# Minibinder replacements against a four helix bundle protein

The target was a four helix bundle protein from a Planctomycetota bacterium, possibly a single domain of it.

Target sequence: MRCEHLVVWQRAVELVTRVYRDVEVARGESDLVRQMRSAAVSIASNIAEGCQREGDAEFAHFLSIACGSCAEVECQLRLGKRIGALRGRTLPDIIVLSQEVGWMLRALGRRVRSGNSR

Starting binder: SNIKTQAKRLVAEFQLEASPDEEELIKEAKESFSGLSKKELKFLKKAFEKQLKKVKKEAKADDGSDEEKEEFKEQIKTAKIAIEVIEELLA

In silico complex, binder last:
């Protein structure tokens, strides 16, 4: 309910969707794709988990985890594209989306940490 | 440096109360997005413009708590910062 009001969660869900549907995978690269998909889901799930916590410190913690997972996905997309393990006409757009989500996570995390009176 | 000066100008143009966190967010946006092509920057700008329009519409329709209303205001601020940084990079 509350995470549905967060644009960063909505964009993270879009990123997960695009990673599953629109990233084409070279034969023999199933481990990379499995790891990338798991990291992508982790972004959205950690934002949602943080939204359910009642304390700002807990929320910031889950946002930090989501931010790390987002950096992992961006890295995997860029490396996969570079080495030819990942393809697709919209792959560059998906990489840009991962950067968007990463920046938005840092923006939200910074604001939540400020609200912690620290 | 020119980045710090440009960040201060963007904050003033938005008539935002300057804060160290907002200046850092502008700096991070410039660093994160400066490697993008003009085509990619236009794509990203449109994404933030769509988000801004959607959040403004939700904020007007929402009878929610003060907490939810404050969250919408902060998301509007964040989208505006992104758009202004992208416009500066496109200039």
């Amino acid at each position: 309910m509350r995470c549905e009001h967060l644009v960063v969660w909505q964009r993270a869900v879009e990123l997960v969707t695009r990673v599953y549907r629109d990233v084409e995978v070279a034969r023999g690269e199933s481990d990379l794709v499995r790891q990338m998909r798991s990291a992508a889901v982790s972004i959205a799930s950690n934002i949602a988990e943080g939204c359910q916590r009642e304390g700002d410190a807990e929320f910031a913690h889950f946002l930090s985890i989501a931010c790390g997972s987002c950096a992992e996905v961006e890295c995997q997309l860029r490396l996969g594209k570079r080495i030819g393990a990942l393809r697709g006409r919209t792959l560059p757009d998906i990489i840009v989306l991962s950067q968007e989500v990463g920046w938005m996570l840092r923006a939200l995390g910074r604001r939540v940490r400020s609200g912690n009176s620290r | 440096s020119n980045i710090k000066t440009q960040a201060k100008r963007l904050v003033a143009e938005f008539q935002l109360e300057a804060s160290p966190d907002e200046e850092e967010l502008i700096k991070e946006a410039k660093e994160s997005f400066s490697g993008l092509s003009k085509k990619e920057l236009k794509f990203l700008k449109k994404a933030f413009e769509k988000q801004l329009k959607k959040v403004k519409k939700e904020a007007k329709a929402d009878d929610g708590s003060d907490e939810e209303k404050e969250e919408f205001k902060e998301q509007i601020k964040t989208a505006k910062i992104a758009i202004e940084v992208i416009e500066e990079l496109l200039a």

All structures and changes in binding were computed, not measured.

## Helix 3 and its flanks

Trial 1 computed alanine 47 to serine and glutamate 58 to arginine, both in binder helix 3, against the starting design; the outcome was positive for predicted binding. Ala47 had only grazed target Arg11 and Glu100, whereas serine's hydroxyl hydrogen-bonded to both, a plausible source of the gain. Position 58 traded a faint contact with target Gln10 for one with His5. This became the parent sequence.

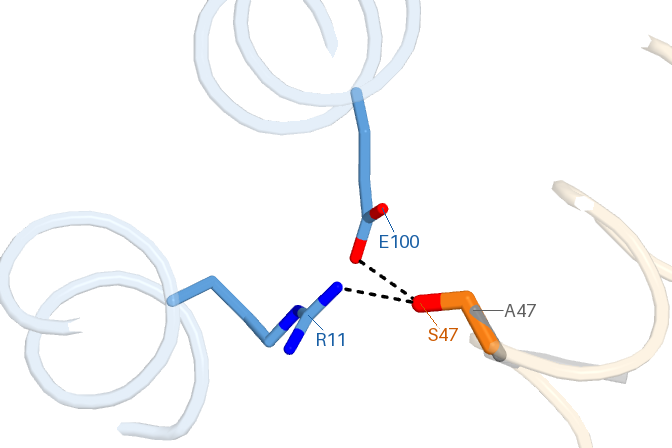
Alanine 47 to serine beside target Arg11 and Glu100, with the old side chain gray, the new orange and target residues blue. Only one of the repeated predictions is pictured each time, with dashes for its possible hydrogen bonds; the description keeps to bonds found in a majority of the models.

In trial 2, after glutamate 24 to asparagine and phenylalanine 48 to threonine, predicted binding deteriorated sharply. Asn24 still touched target Arg110 but could not keep the salt bridge. Phe48 had rested against target Glu100, Trp103 and Met104; the smaller threonine hardly reached Glu100, probably leaving a gap. The parent sequence stayed.

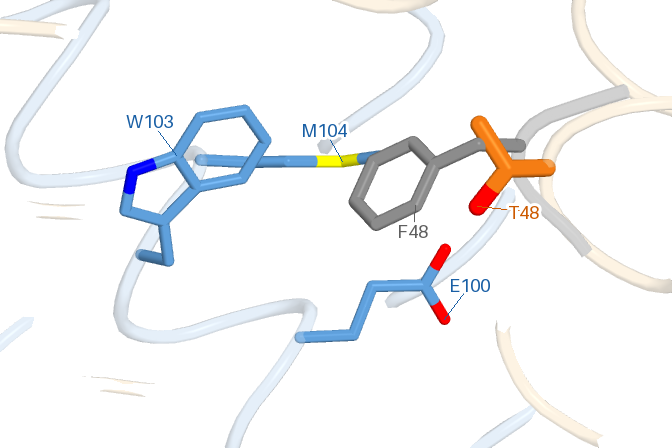
Phenylalanine 48 to threonine near target Glu100, Trp103 and Met104.

The trial 3 variant, glutamate 40 to lysine, serine 47 to valine and glutamate 68 to proline, showed greatly reduced predicted binding and was dropped. No reliable complex emerged, leaving the cause uncertain. Glu40 had touched target Val96, valine lacked Ser47's hydroxyl, and proline removed Glu68's bonds to target Arg2 and His5 while possibly distorting helix 4.

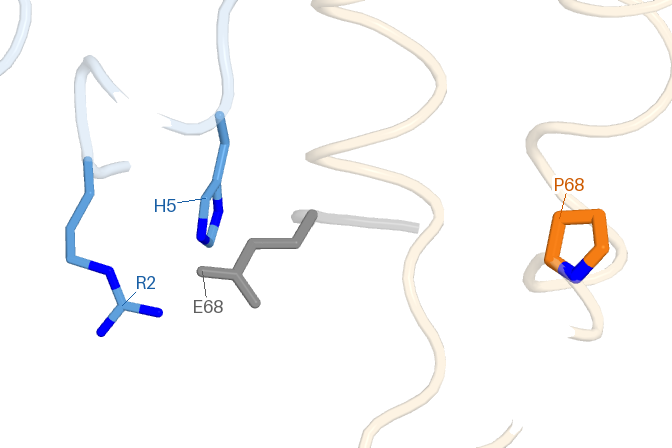
Glutamate 68 to proline, overlaid on the parent pose, with target Arg2 and His5.

## Around target Trp103 and Val96

The predicted binding verdict for trial 4, alanine 29 to valine and phenylalanine 33 to tryptophan, was much worse. Both original helix 2 residues had lain against target Trp103, so larger side chains may have crowded it. The discarded variant had no dependable pose to confirm this.

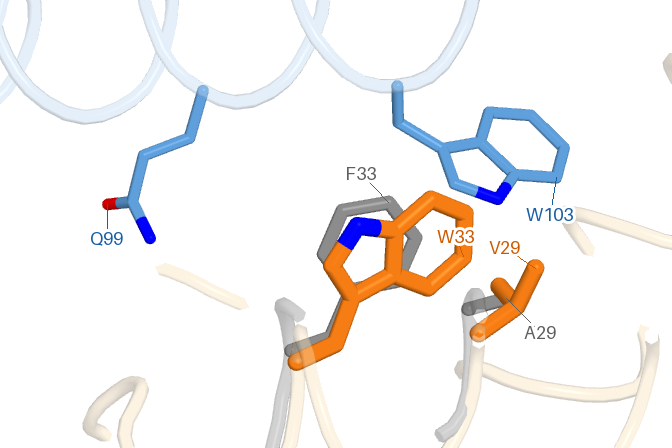
Phenylalanine 33 to tryptophan and alanine 29 to valine, overlaid on the parent pose, with target Gln99 and Trp103.

With phenylalanine 43 to tryptophan and glutamine 51 to arginine in place for trial 5, predicted binding fell steeply, and neither was kept. Phe43 had covered target Asp93 and Val96. Gln51 had fitted among target Val7, Arg11 and Met104, hydrogen-bonding to Glu100. Added bulk or repulsion from Arg11 could be responsible, but the variant's placement was unresolved.

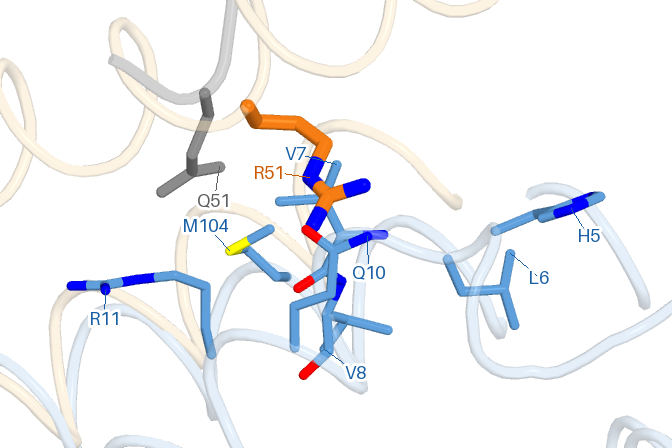
Glutamine 51 to arginine, overlaid on the parent pose, with target residues including Val7, Arg11 and Met104.

Trial 6 examined alanine 29 to leucine and serine 32 to threonine. Predicted binding was greatly diminished, with no credible pose, so the parent sequence stood. Threonine retained the hydroxyl through which Ser32 had bonded to target Arg106, making leucine's bulk beside target Trp103 the likelier problem.

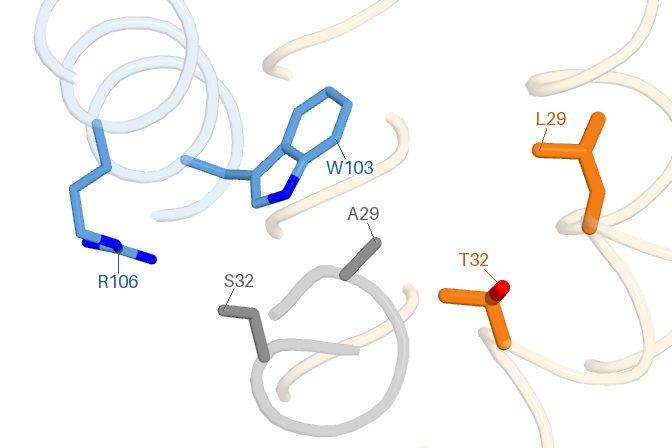
Serine 32 to threonine and alanine 29 to leucine, overlaid on the parent pose, with target Trp103 and Arg106.

Trial 7 compared serine 32 to threonine and glutamate 40 to histidine with the parent sequence; the computed outcome was positive for binding. Thr32 kept the hydrogen bond to target Arg106 but lost the backbone bond to Gln99. Glu40 had touched only target Val96; histidine also reached Pro92 and hydrogen-bonded to Asp93, plausibly suiting that acidic neighbor better. Both replacements were carried forward, and threonine's acceptance here pointed further to Leu29 in trial 6.

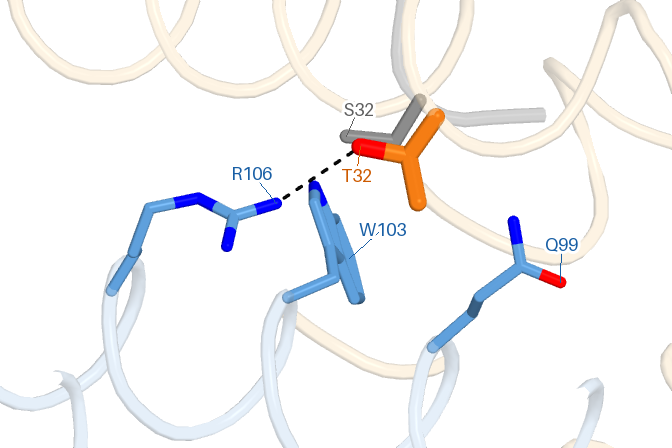
Serine 32 to threonine beside target Gln99, Trp103 and Arg106.

After phenylalanine 33 to arginine, leucine 36 to phenylalanine and arginine 58 to glutamine in trial 8, modelled binding deteriorated severely. The original residues had contacted target Trp103, Val96 and His5, respectively. Exchanging an aromatic ring for a charge beside Trp103 may have hurt, but without a trustworthy pose no single replacement could be blamed. None was retained.

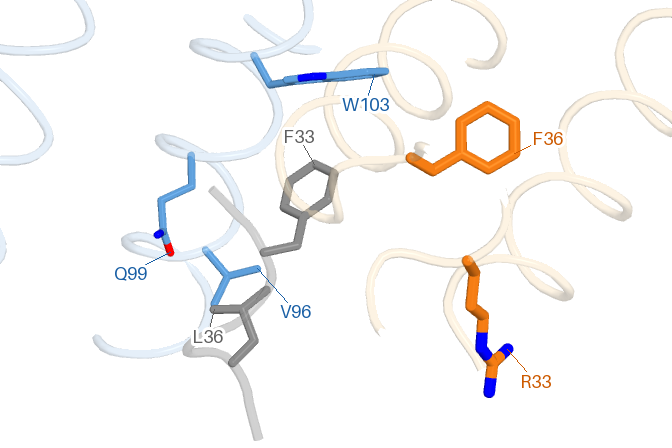
Leucine 36 to phenylalanine and phenylalanine 33 to arginine, overlaid on the parent pose, with target Val96, Gln99 and Trp103.

The trial 9 variant, alanine 29 to leucine and glutamate 71 to tyrosine, showed far weaker predicted binding, lacked a settled pose and was discarded. Glu71 had touched target Met1 and Leu6 and formed a salt bridge with Arg111, which tyrosine could not replicate. However, Leu29 was already suspect, so tyrosine's own effect remained unclear.

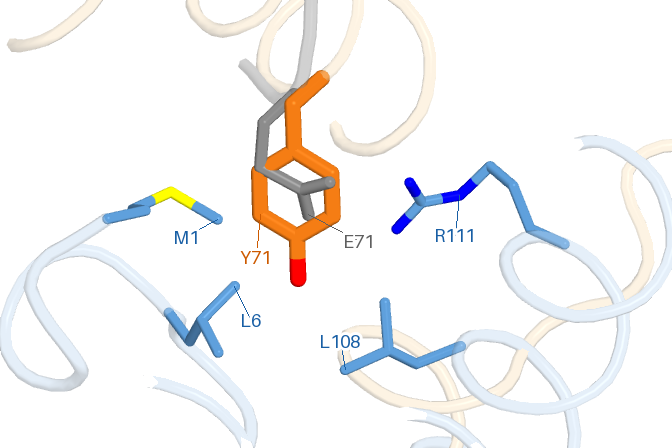
Glutamate 71 to tyrosine, overlaid on the parent pose, with target Met1, Leu6, Leu108 and Arg111.

For trial 10, leucine 25 to arginine and phenylalanine 48 to leucine, the computed binding verdict was far worse, and both were rejected. Leu25 had nestled against target Trp103 and Ala107, a nonpolar patch seemingly ill suited to a charge. Leucine also offered less surface than Phe48 to target Trp103 and Met104. No convincing complex was available to separate these explanations.

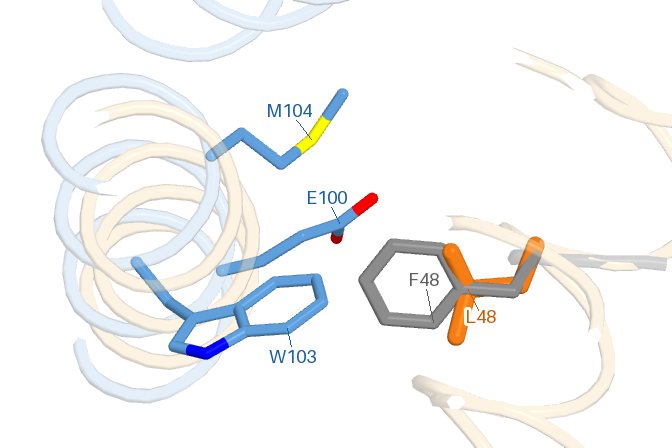
Phenylalanine 48 to leucine, overlaid on the parent pose, with target Glu100, Trp103 and Met104.

## Helix 2 and the target's arginines

With glutamate 28 to arginine and serine 47 to asparagine in trial 11, predicted binding fell heavily, leaving the parent sequence in place. Glu28 had formed salt bridges with target Arg106 and Arg110, which arginine would probably repel. Asparagine may also have fitted poorly between target Arg11 and Glu100. The new contacts could not be established.

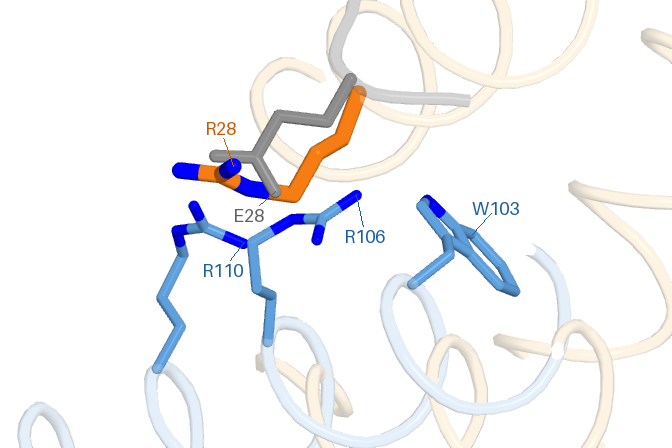
Glutamate 28 to arginine, overlaid on the parent pose, with target Trp103, Arg106 and Arg110.

Trial 12 examined glutamate 24 to aspartate and alanine 29 to lysine. Modelled binding was strongly diminished, the pose was uncertain, and the pair was dropped. Aspartate shortened the side chain facing target Arg110 but preserved its charge. Lysine beside target Trp103 seemed more disruptive, in line with the other enlargements of Ala29.

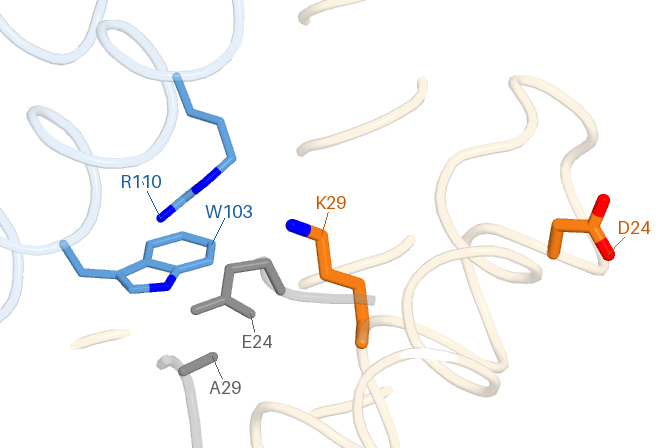
Alanine 29 to lysine and glutamate 24 to aspartate, overlaid on the parent pose, with target Trp103 and Arg110.

## Helix 4 and neighboring contacts

Trial 13 computed glutamate 74 to tryptophan and glutamine 75 to valine against the parent sequence; the outcome was flat for predicted binding. Trp74 extended glutamate's contact with target Arg111 to Ala107 and Leu108. Val75 touched target Val7 but gave up glutamine's hydrogen bonds to the backbone of His5 and Val7. Gains and losses may have cancelled, and neither was adopted.

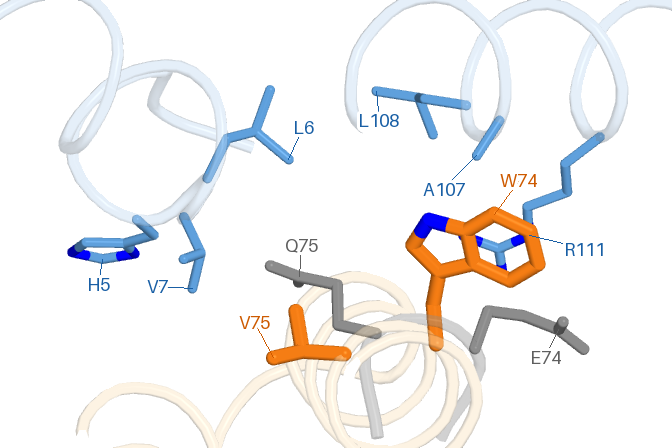
Glutamine 75 to valine and glutamate 74 to tryptophan near target His5, Val7, Ala107, Leu108 and Arg111.

After glutamate 70 to lysine, glutamate 71 to leucine and threonine 78 to isoleucine in trial 14, predicted binding improved. Thr78 had touched only target Trp103, whereas isoleucine also reached Ala107, Leu108 and Arg111. Leu71 kept target Met1 and gained Phe59, losing Leu6 and the Arg111 salt bridge; binder Asp21 now paired with that arginine. Lys70 merely brushed target Ser117. Broader hydrophobic packing was a likely explanation, and all three entered the parent sequence.

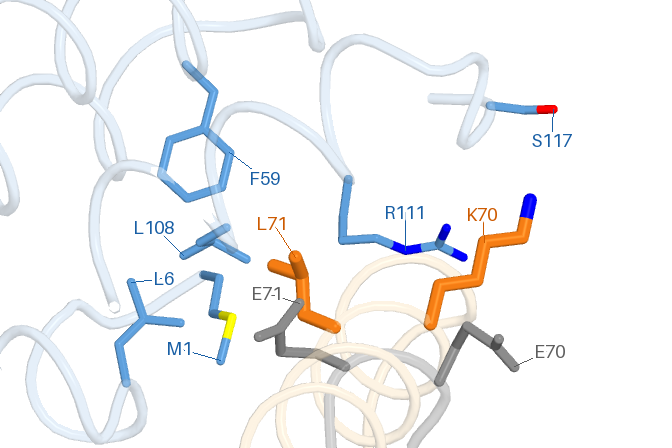
Glutamate 71 to leucine and glutamate 70 to lysine near target Met1, Leu6, Phe59, Arg111 and Ser117.

The trial 15 variant, glutamate 28 to serine, lysine 54 to arginine and arginine 58 to histidine, showed essentially unchanged predicted binding and was not adopted. Ser28 exchanged the salt bridge with target Arg110 for a hydrogen bond to Trp103, suggesting that an acid was optional there. Arg54 and His58 preserved the hydrogen bonds to target Gln10 and His5, respectively.

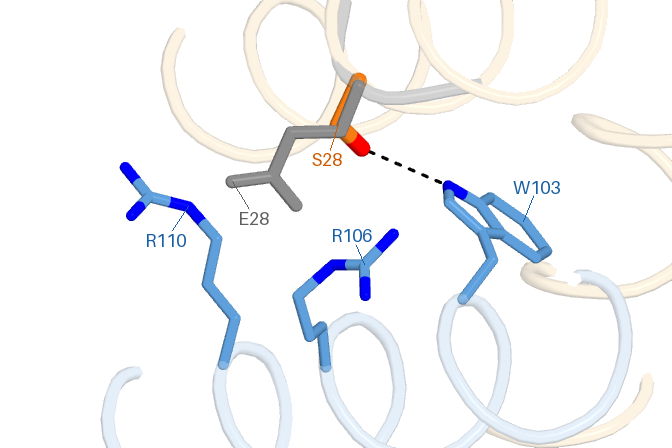
Glutamate 28 to serine beside target Trp103, Arg106 and Arg110.

The predicted binding verdict for trial 16, lysine 70 to phenylalanine, phenylalanine 72 to tyrosine and isoleucine 81 to arginine, was steady. Phe70 only skimmed target Arg111 and Gly115, Tyr72 grazed His5, and Arg81 lost isoleucine's contact with Trp103. These positions appeared peripheral, and the parent sequence remained.

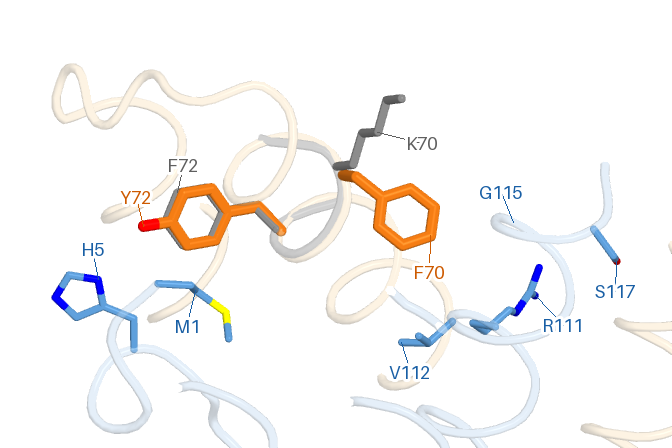
Lysine 70 to phenylalanine and phenylalanine 72 to tyrosine near target His5, Arg111, Gly115 and Ser117.

With lysine 57 to alanine and lysine 77 to valine in trial 17, computed binding stayed level. Position 57 made no lasting target contact either way. Val77 removed a positive charge near target Arg111 but scarcely touched it, suggesting that the repulsion had cost little. Neither was kept.

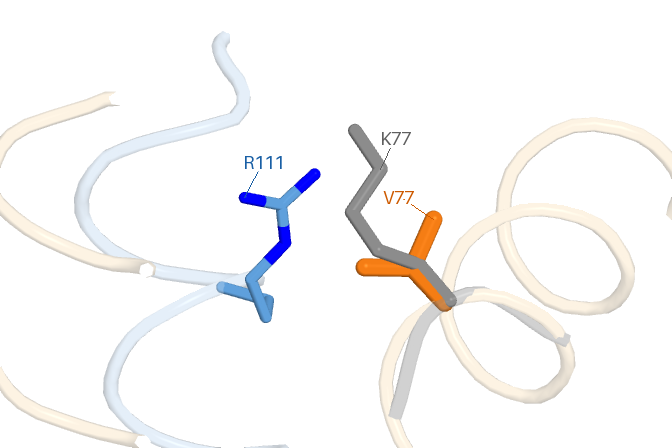
Lysine 77 to valine beside target Arg111.

Trial 18 examined threonine 32 to glutamine, phenylalanine 33 to glutamate and lysine 54 to asparagine. Predicted binding was sharply diminished, and the variant, which had no secure pose, was rejected. Thr32 and Lys54 had hydrogen-bonded to target Arg106 and Gln10, respectively. Substituting a charge for Phe33 against target Trp103 was again a plausible, unisolated cause.

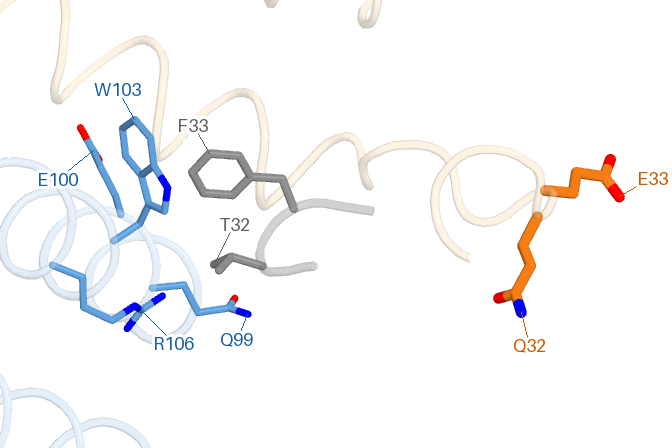
Phenylalanine 33 to glutamate and threonine 32 to glutamine, overlaid on the parent pose, with target Gln99, Glu100, Trp103 and Arg106.

## The whole interface

The best design came from trial 14 and included the replacements from trials 1 and 7. It had a confidently modelled interface and far better predicted binding than the start.

Final binder: SNIKTQAKRLVAEFQLEASPDEEELIKEAKETFSGLSKKHLKFLKKSFEKQLKKVKKRAKADDGSDEEKKLFKEQIKIAKIAIEVIEELLA

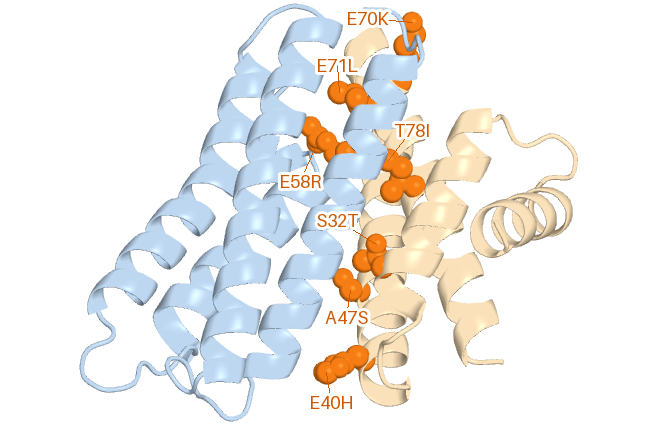
The final complex, with the target pale blue, the binder pale orange and side chains differing from the start as orange spheres.

The predictions favored a hydrophobic core around target Trp103, Met104 and Ala107: small Ala29, aromatic Phe33 and Phe48, and aliphatic Leu25 and Ile78 on the binder, with Leu71 farther out against target Met1 and Phe59. Around this core they favored polar partners, pairing binder Ser47 and Gln51 with target Glu100, Thr32 with Arg106, His40 with Asp93, and acidic Asp21 and Glu28 with Arg111 and Arg110. Binder positions 57, 70, 72, 77 and 81 appeared tolerant.

Replacements always came in groups, so individual effects remained inferences. On that basis, the predictions argued against enlarging Ala29, shrinking Phe48, replacing Ser47 with valine or asparagine, charging positions 25 or 33, and placing arginine at 28 or 51 opposite the target's own arginines.